# Substitutions in a nanobody directed at translation initiation factor 1A

The site considered here, on translation initiation factor 1A from Thermoprotei, poses a mixed chemical problem. A binder must accommodate a loop in which charged and aliphatic side chains intermingle, together with a neighbouring strand and the end of a helix.

Target sequence: MSEVRRIRLPAEGEMLGKVIQLVGDDRARVFCADGKVRVCRIPGRYRKRMWVREGDIVLVVPWDFQPNRADIVHKYEKNEVDELRKAGFSEVLDKLEREEII

Starting nanobody (VHH) sequence: QVKLQESGGGLVQPGGSLRLSCASSVPVSSLNIMGWYRQAPGKQRELVAGIYLDGSTDYADSVKGRFTISRDDAKNTVFLQMNSLTTEDTAVYYCNAIYARGTGSSDYWGQGTQVTVSS

Modelled complex:
Amino acid sequence: MSEVRRIRLPAEGEMLGKVIQLVGDDRARVFCADGKVRVCRIPGRYRKRMWVREGDIVLVVPWDFQPNRADIVHKYEKNEVDELRKAGFSEVLDKLEREEII
Amino acid sequence: QVKLQESGGGLVQPGGSLRLSCASSVPVSSLNIMGWYRQAPGKQRELVAGIYLDGSTDYADSVKGRFTISRDDAKNTVFLQMNSLTTEDTAVYYCNAIYARGTGSSDYWGQGTQVTVSS
């Protein structure tokens, strides 16, 4: 059951990722926490416009029948990344950062 | 599977103190975030206090300076010390824990413990 929280965490089926390349048409290549690079999109159903840049930390949801693709469902601001580190995600975030050189 | 068991609730007069405990079936040092929520009748569940894996804490404005969350890794327990209680603190208090990795997270909730502040 979801509750009011200060920070968005990956729910079932969600994972963290880092935007490594913008590819146009509201799509981006994202290095995901499971080690895969996916072409991800920002679904049009989000009311506020979500603008991602290279290096941004995001949440993605892989597609059911095409799991090499995903939707970006959240963009973390700097203060949210700091909270992720407090919550024990520093090693995951560091791995995402290091993998951008690929 | 993480199991959480709250204790320490009860009836207390305004101005009094209570200490809630939340025992975990796994090491609390393995849980990314633990915290206390409360729900008064007819209201939504609200965050009271949280403790992050690195030991830093956060509090709802309504309880700052009166409540203290702490973690005892040796006892696998998180505590909520509640001082200077008022009738507005009356609620069921729930312990919550989050186990998370970069590929998902799991939420765990205790059954809740009643705190009643009444003269």

All structures and effects on binding described here are computational predictions, not measurements. Each step modifies the incumbent, the best design so far. Substitutions always belong to the binder, and numbering is sequential along each chain rather than by an antibody scheme.

## Step 1: N32L and G102V

Predicted binding deteriorates sharply after N32L in CDR1 and G102V in CDR3. In the starting binder, N32 hydrogen-bonds to the backbone of target A87, and G102 pairs its backbone with that of target L16. The variant cannot be placed reliably, so neither substitution can be singled out.

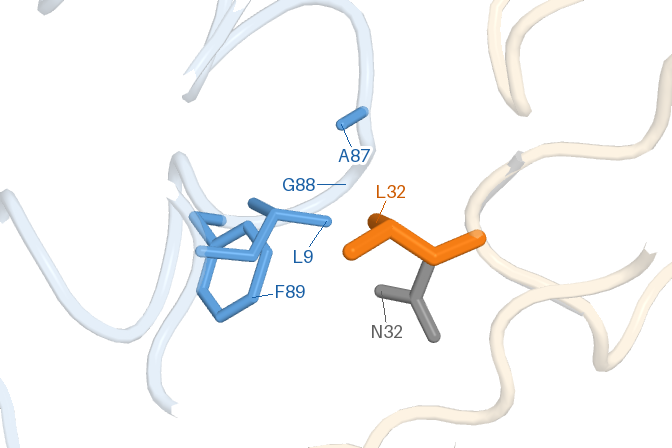
N32L, overlaid on the earlier pose near target L9, A87 and F89, with the old side chain gray, the new one orange and target residues blue. Throughout, dashed lines are the polar contacts of just the one model drawn; the discussion ignores those that don't recur across predictions.

## Step 2: Y52Q

The CDR2 mutant Y52Q is expected to bind far less avidly than the incumbent. The tyrosine rests against target K86 and A87. Losing that ring may remove support this design needs, although the model offers no dependable geometry for glutamine.

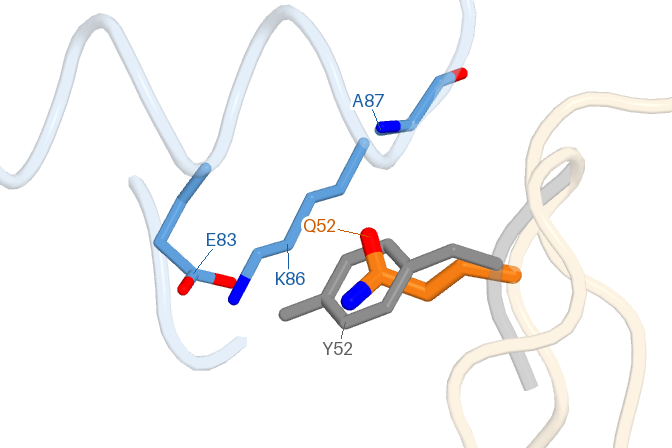
Y52Q beside target E83, K86 and A87.

## Step 3: Y52P and D54P

In predicted binding, the CDR2 variant with Y52P and D54P is severely impaired. Both original residues touch target K86, and D54 also shares a backbone hydrogen bond with it. Proline restricts the backbone and lacks an amide hydrogen, so loop distortion is plausible, but no trustworthy pose shows it.

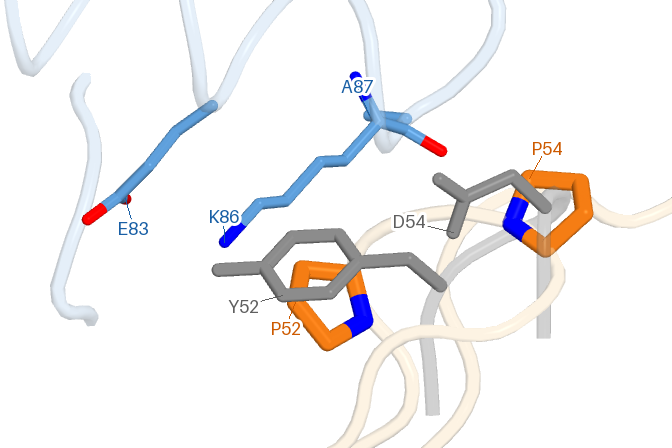
Y52P and D54P, overlaid on the earlier pose near target E83, K86 and A87.

## Step 4: G102A

After G102A in CDR3, the binder shows a large predicted gain in affinity and becomes the incumbent. Alanine keeps the backbone hydrogen bond to target L16 and adds nonpolar contact with that residue. The methyl group, perhaps also stiffening the loop, appears to outweigh a lost backbone bond between binder G104 and target E14.

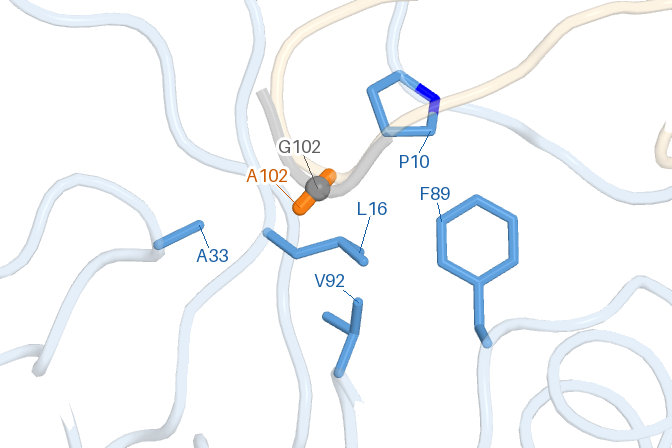
G102A among target P10, L16, A33, F89 and V92.

## Step 5: Y52F and L53I

Next to the incumbent, the CDR2 variant with Y52F and L53I is predicted to bind about equally well, and it is not retained. Phenylalanine lacks the hydrogen bond that Y52 now makes to target E83. Isoleucine keeps contact with target A87 but loses G88 and the backbone bond to K86. The contacts do not explain why these losses cost so little.

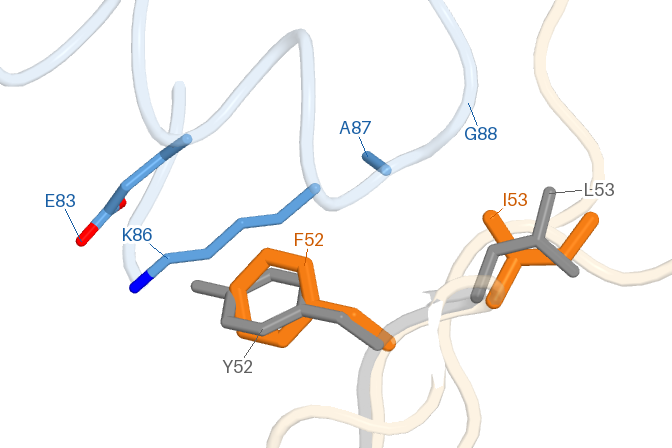
Y52F and L53I with target E83, K86, A87 and G88.

## Step 6: Y52Q

Modelled binding deteriorates when Y52Q is made in the G102A background. Glutamine preserves the hydrogen bond to target E83 and the contact with K86, but neither it nor binder N32 now lies against target A87. Poorer coverage of the helix end may be responsible.

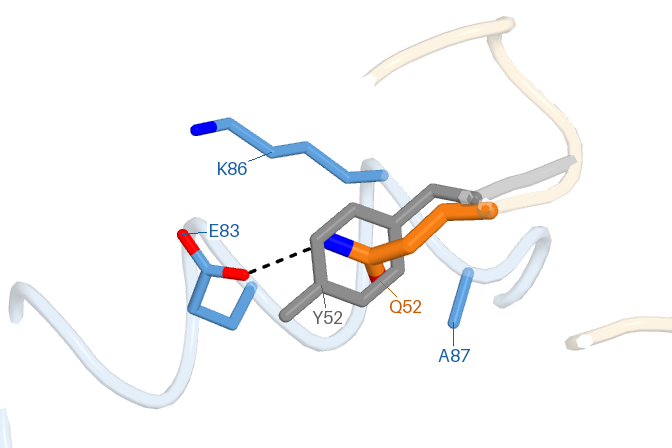
Y52Q near target E83, K86 and A87.

## Step 7: S105A

The CDR3 mutant S105A is expected to bind less avidly than the incumbent. Serine hydrogen-bonds to the backbone of target P10 through both its main chain and its hydroxyl. Alanine keeps only the main-chain bond, which suggests that the hydroxyl matters.

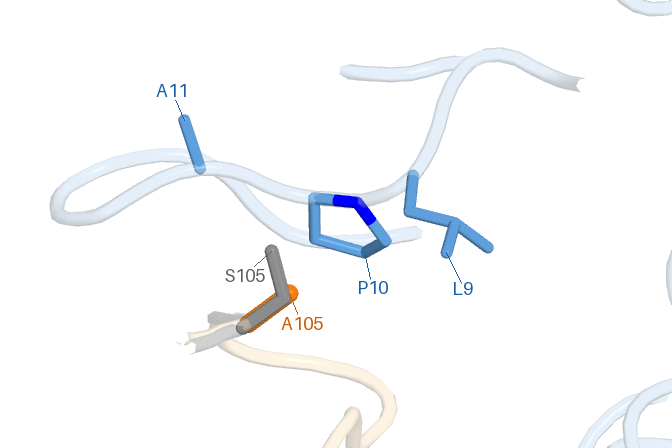
S105A beside target L9, P10 and A11.

## Step 8: S56Y

Predicted binding is essentially unchanged by S56Y in CDR2, and the incumbent stands. Serine only grazes target K86, whereas tyrosine lies against it. Extra contact with this flexible, charged residue seems to offer little.

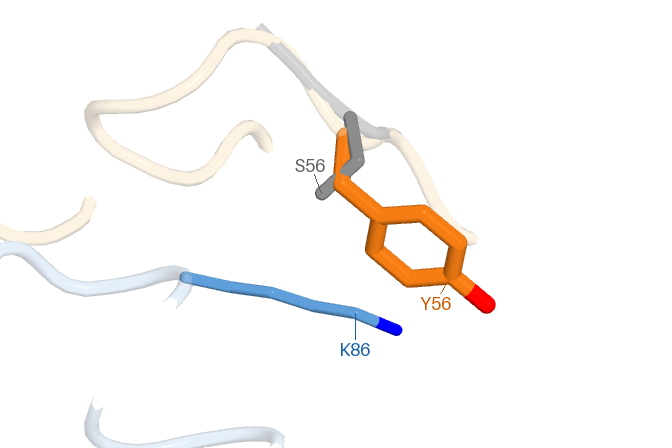
S56Y beside target K86.

## Step 9: S105L

After S105L, the binder shows a computed loss in affinity. Leucine keeps the main-chain bond to target P10 and spreads across L9, P10 and A11. This added surface apparently cannot replace the serine hydroxyl's hydrogen bond.

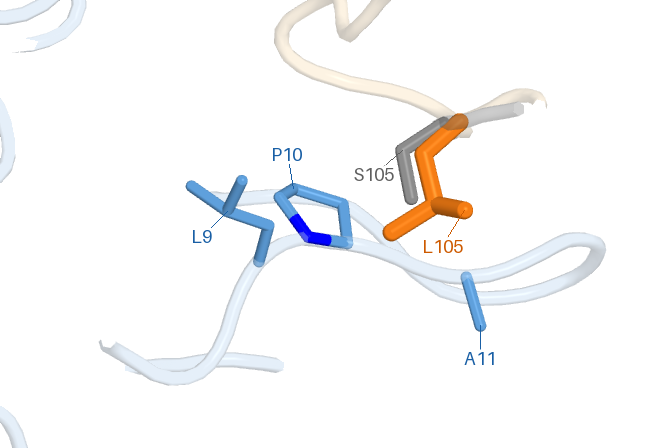
S105L with target L9, P10 and A11.

## Step 10: R101G and S105A

Next to the incumbent, the CDR3 variant with R101G and S105A is predicted to bind worse. Glycine gives up glancing contacts with target P10 and F89, while alanine touches L9 but lacks the hydroxyl bond. The loop also seems to shift: binder A102 loses target L16, and binder T103 exchanges target M15 for a backbone bond to E12. Since S105A is unfavorable alone, the role of R101G is unclear.

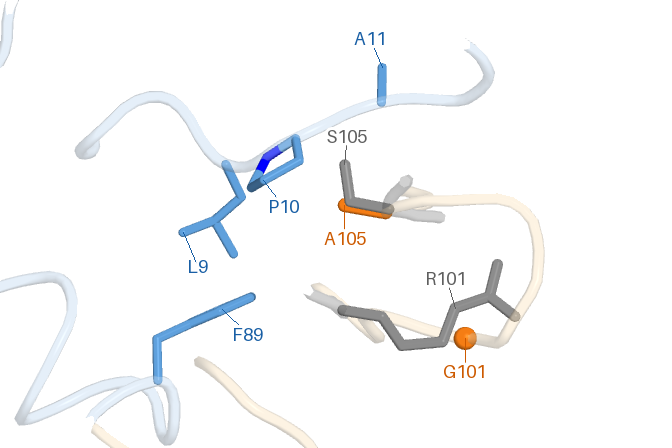
R101G and S105A near target L9, P10, A11 and F89.

## Step 11: Y52F and T103I

Computed binding deteriorates greatly after Y52F and the CDR3 substitution T103I. Phenylalanine again forfeits the bond to target E83, while isoleucine reaches beyond target M15 to A33 and D34. Binder G104 regains its bond to target E14, but binder A102 loses its nonpolar contact with L16. The tolerance of Y52F in step 5 casts suspicion on T103I without isolating it.

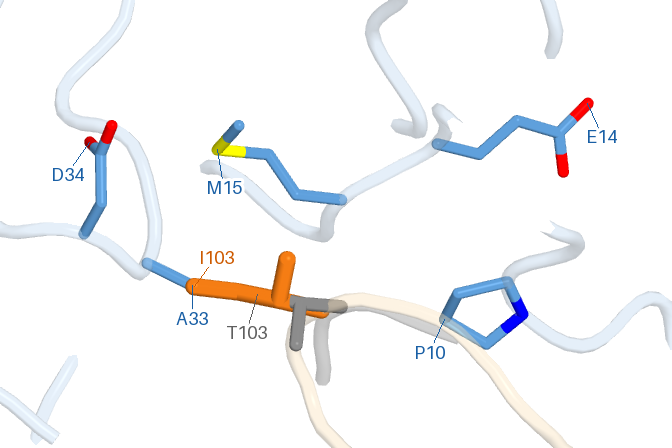
T103I among target E14, M15, A33 and D34.

## Step 12: Y59Q and I98V

The mutant with Y59Q in CDR2 and I98V in CDR3 is expected to bind more avidly, and both substitutions are carried forward. Glutamine brushes target V4, where tyrosine made no lasting contact. Valine settles against target R6, which isoleucine only skimmed, and binder I33 and L47 gain contacts with target R6 and R5, respectively. A smaller residue at 98 may let the target loop approach, though neither substitution is tested alone.

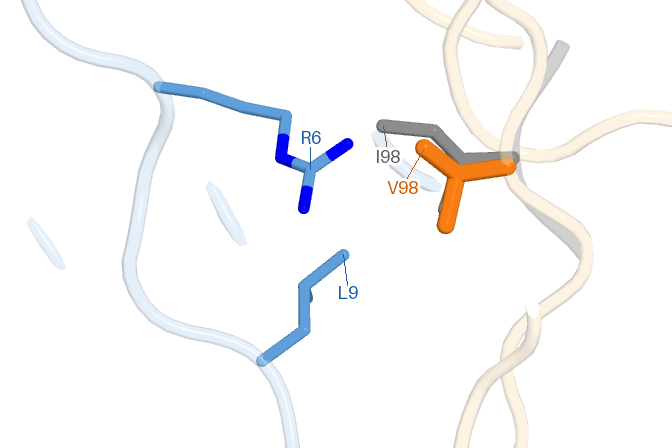
I98V beside target R6 and L9.

## Step 13: I33Y and V98F

In modelled binding, the variant with I33Y in CDR1 and V98F is severely impaired. Both incumbent residues meet target R6, and I33 also touches A87. Two aromatic rings may overcrowd this space, but no reliable complex emerges to confirm it.

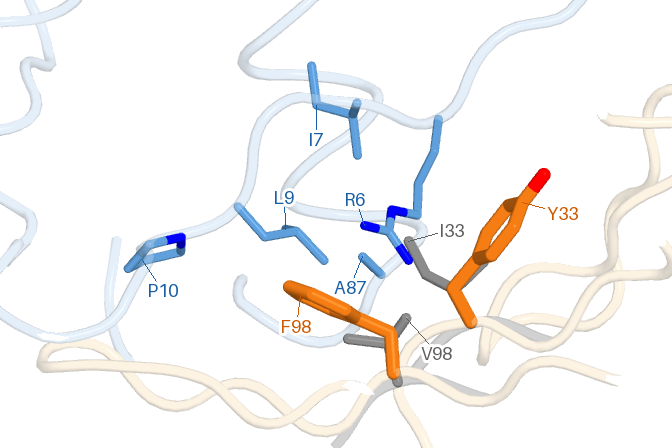
I33Y and V98F near target R6, L9 and A87.

## Step 14: N32M and S105A

After N32M and S105A, the binder shows a large predicted loss in affinity. Methionine still touches target A87 but loses asparagine's hydrogen bond to its backbone, and alanine loses the hydroxyl bond to P10. Binder Y52 also sits less closely against target E83. Removing two polar anchors together plausibly explains the size of the loss.

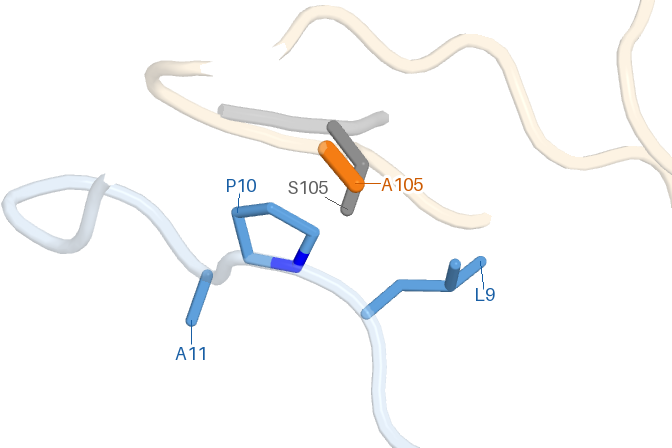
S105A with target L9, P10 and A11.

## Step 15: V98L

Next to the incumbent, the V98L variant is predicted to bind worse. Leucine keeps the contact with target R6 and adds L9. As in steps 12 and 13, the design with the smaller residue fares better, suggesting that space here is limited.

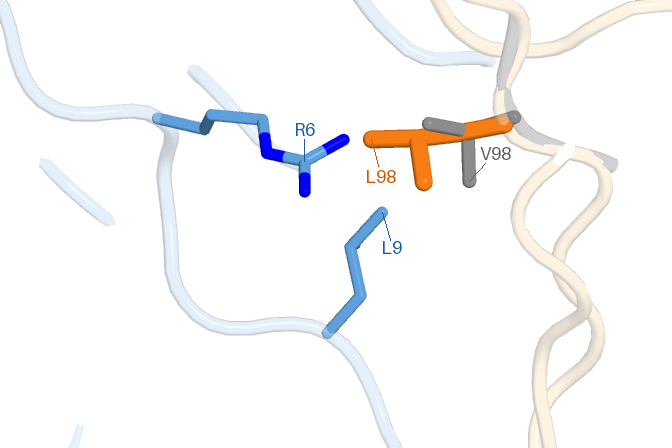
V98L beside target R6 and L9.

## Step 16: G50I and Y52Q

Predicted binding improves after G50I and Y52Q in CDR2, making this variant the incumbent. Isoleucine reaches target V4, where glycine had no stable contact. Glutamine keeps the bond to target E83 and the contact with K86, but not the ring's packing against E83 and A87. Binder A100 gains target L9, while A102 loses nonpolar contact with L16. Because Y52Q alone is unfavorable in earlier backgrounds, the hydrophobic V4 contact is a plausible source of the gain, but G50I is never isolated.

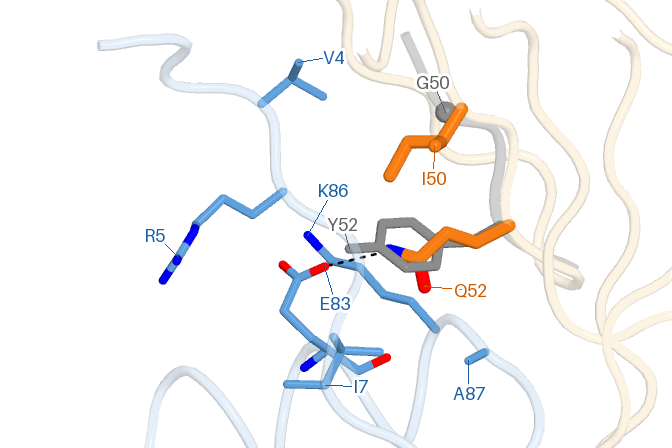
G50I and Y52Q with target V4, E83, K86 and A87.

## Step 17: I33L and S56Q

The mutant with I33L and S56Q is expected to bind far less avidly than the incumbent. Leucine stays against target R6 but trades A87 for L9, and glutamine hydrogen-bonds to target K86. Binder N96 loses its hydrogen bond to target R6, and binder V98 and A100 lose R6 and L9, respectively. This disruption may outweigh the gains, which include a bond from binder Q52 to target A87 and renewed packing of A102 against L16.

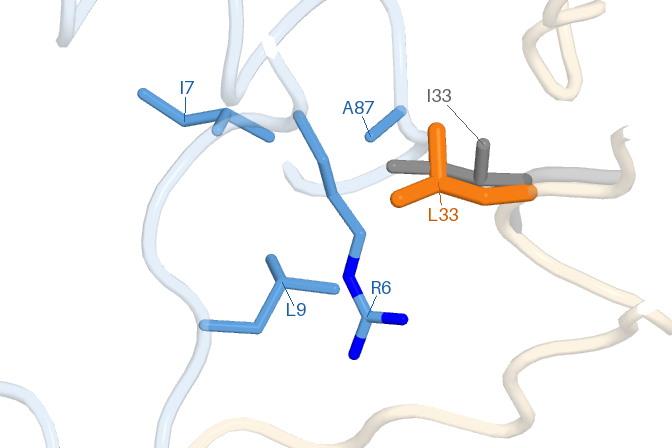
I33L among target R6, I7, L9 and A87.

## Step 18: L53K and S106T

Computed binding is about unchanged with L53K in CDR2 and S106T in CDR3, so neither is kept. Lysine reproduces leucine's backbone bond to target K86 and its contacts with A87 and G88, probably using its aliphatic stem. Neither residue at binder position 106 engages the target consistently.

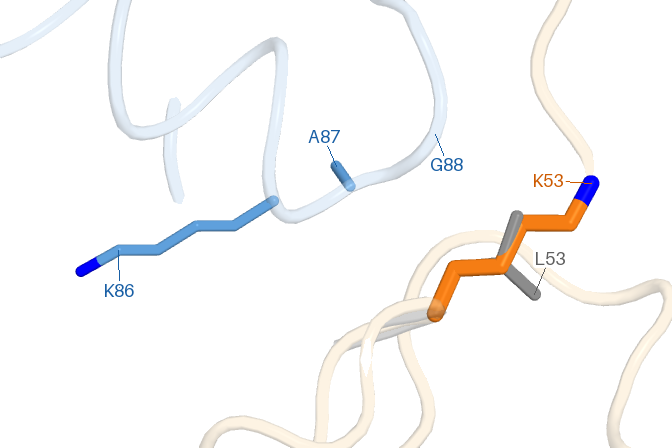
L53K beside target K86, A87 and G88.

## The design with G50I, Y52Q, Y59Q, I98V and G102A

The best design overall comes from step 16. Its interface is confidently modelled, and it is predicted to bind far better than the starting nanobody.

Final sequence: QVKLQESGGGLVQPGGSLRLSCASSVPVSSLNIMGWYRQAPGKQRELVAIIQLDGSTDQADSVKGRFTISRDDAKNTVFLQMNSLTTEDTAVYYCNAVYARATGSSDYWGQGTQVTVSS

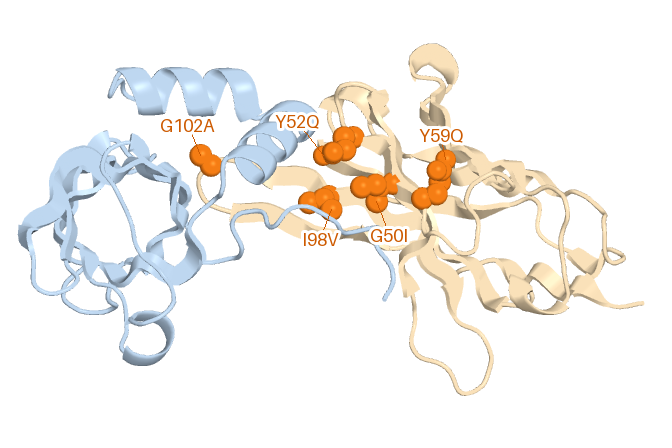
The final complex, with the target pale blue, the binder pale orange and side chains that differ from the start as orange spheres.

## What this target wants from a binder

Along the target's N-terminal loop, the predictions favor aliphatic side chains of carefully matched size: binder L47 and I50 against target V4, I33 and a compact V98 against R6, and A100 against L9. Binder N96 and D107 hold target R6 through a hydrogen bond and a salt bridge. Single substitutions give the clearest support to alanine at binder position 102, beside target L16, and serine at 105, bonded to target P10.

At the helix end, the favored design uses hydrogen bonds from binder N32 to target A87, from Q52 to E83, and from the backbone at 53 and 54 to K86. Glutamine at 52 is favored only alongside G50I, while positions 53, 56 and 106 tolerate some change.

The predictions disfavor removing the hydroxyl at 105 or enlarging residue 98. With less certainty, because the substitutions come in pairs, they also disfavor prolines at 52 and 54, replacing N32 or I33, and bulkier hydrophobic residues at 102 and 103. Added contact alone does not reliably improve predicted binding.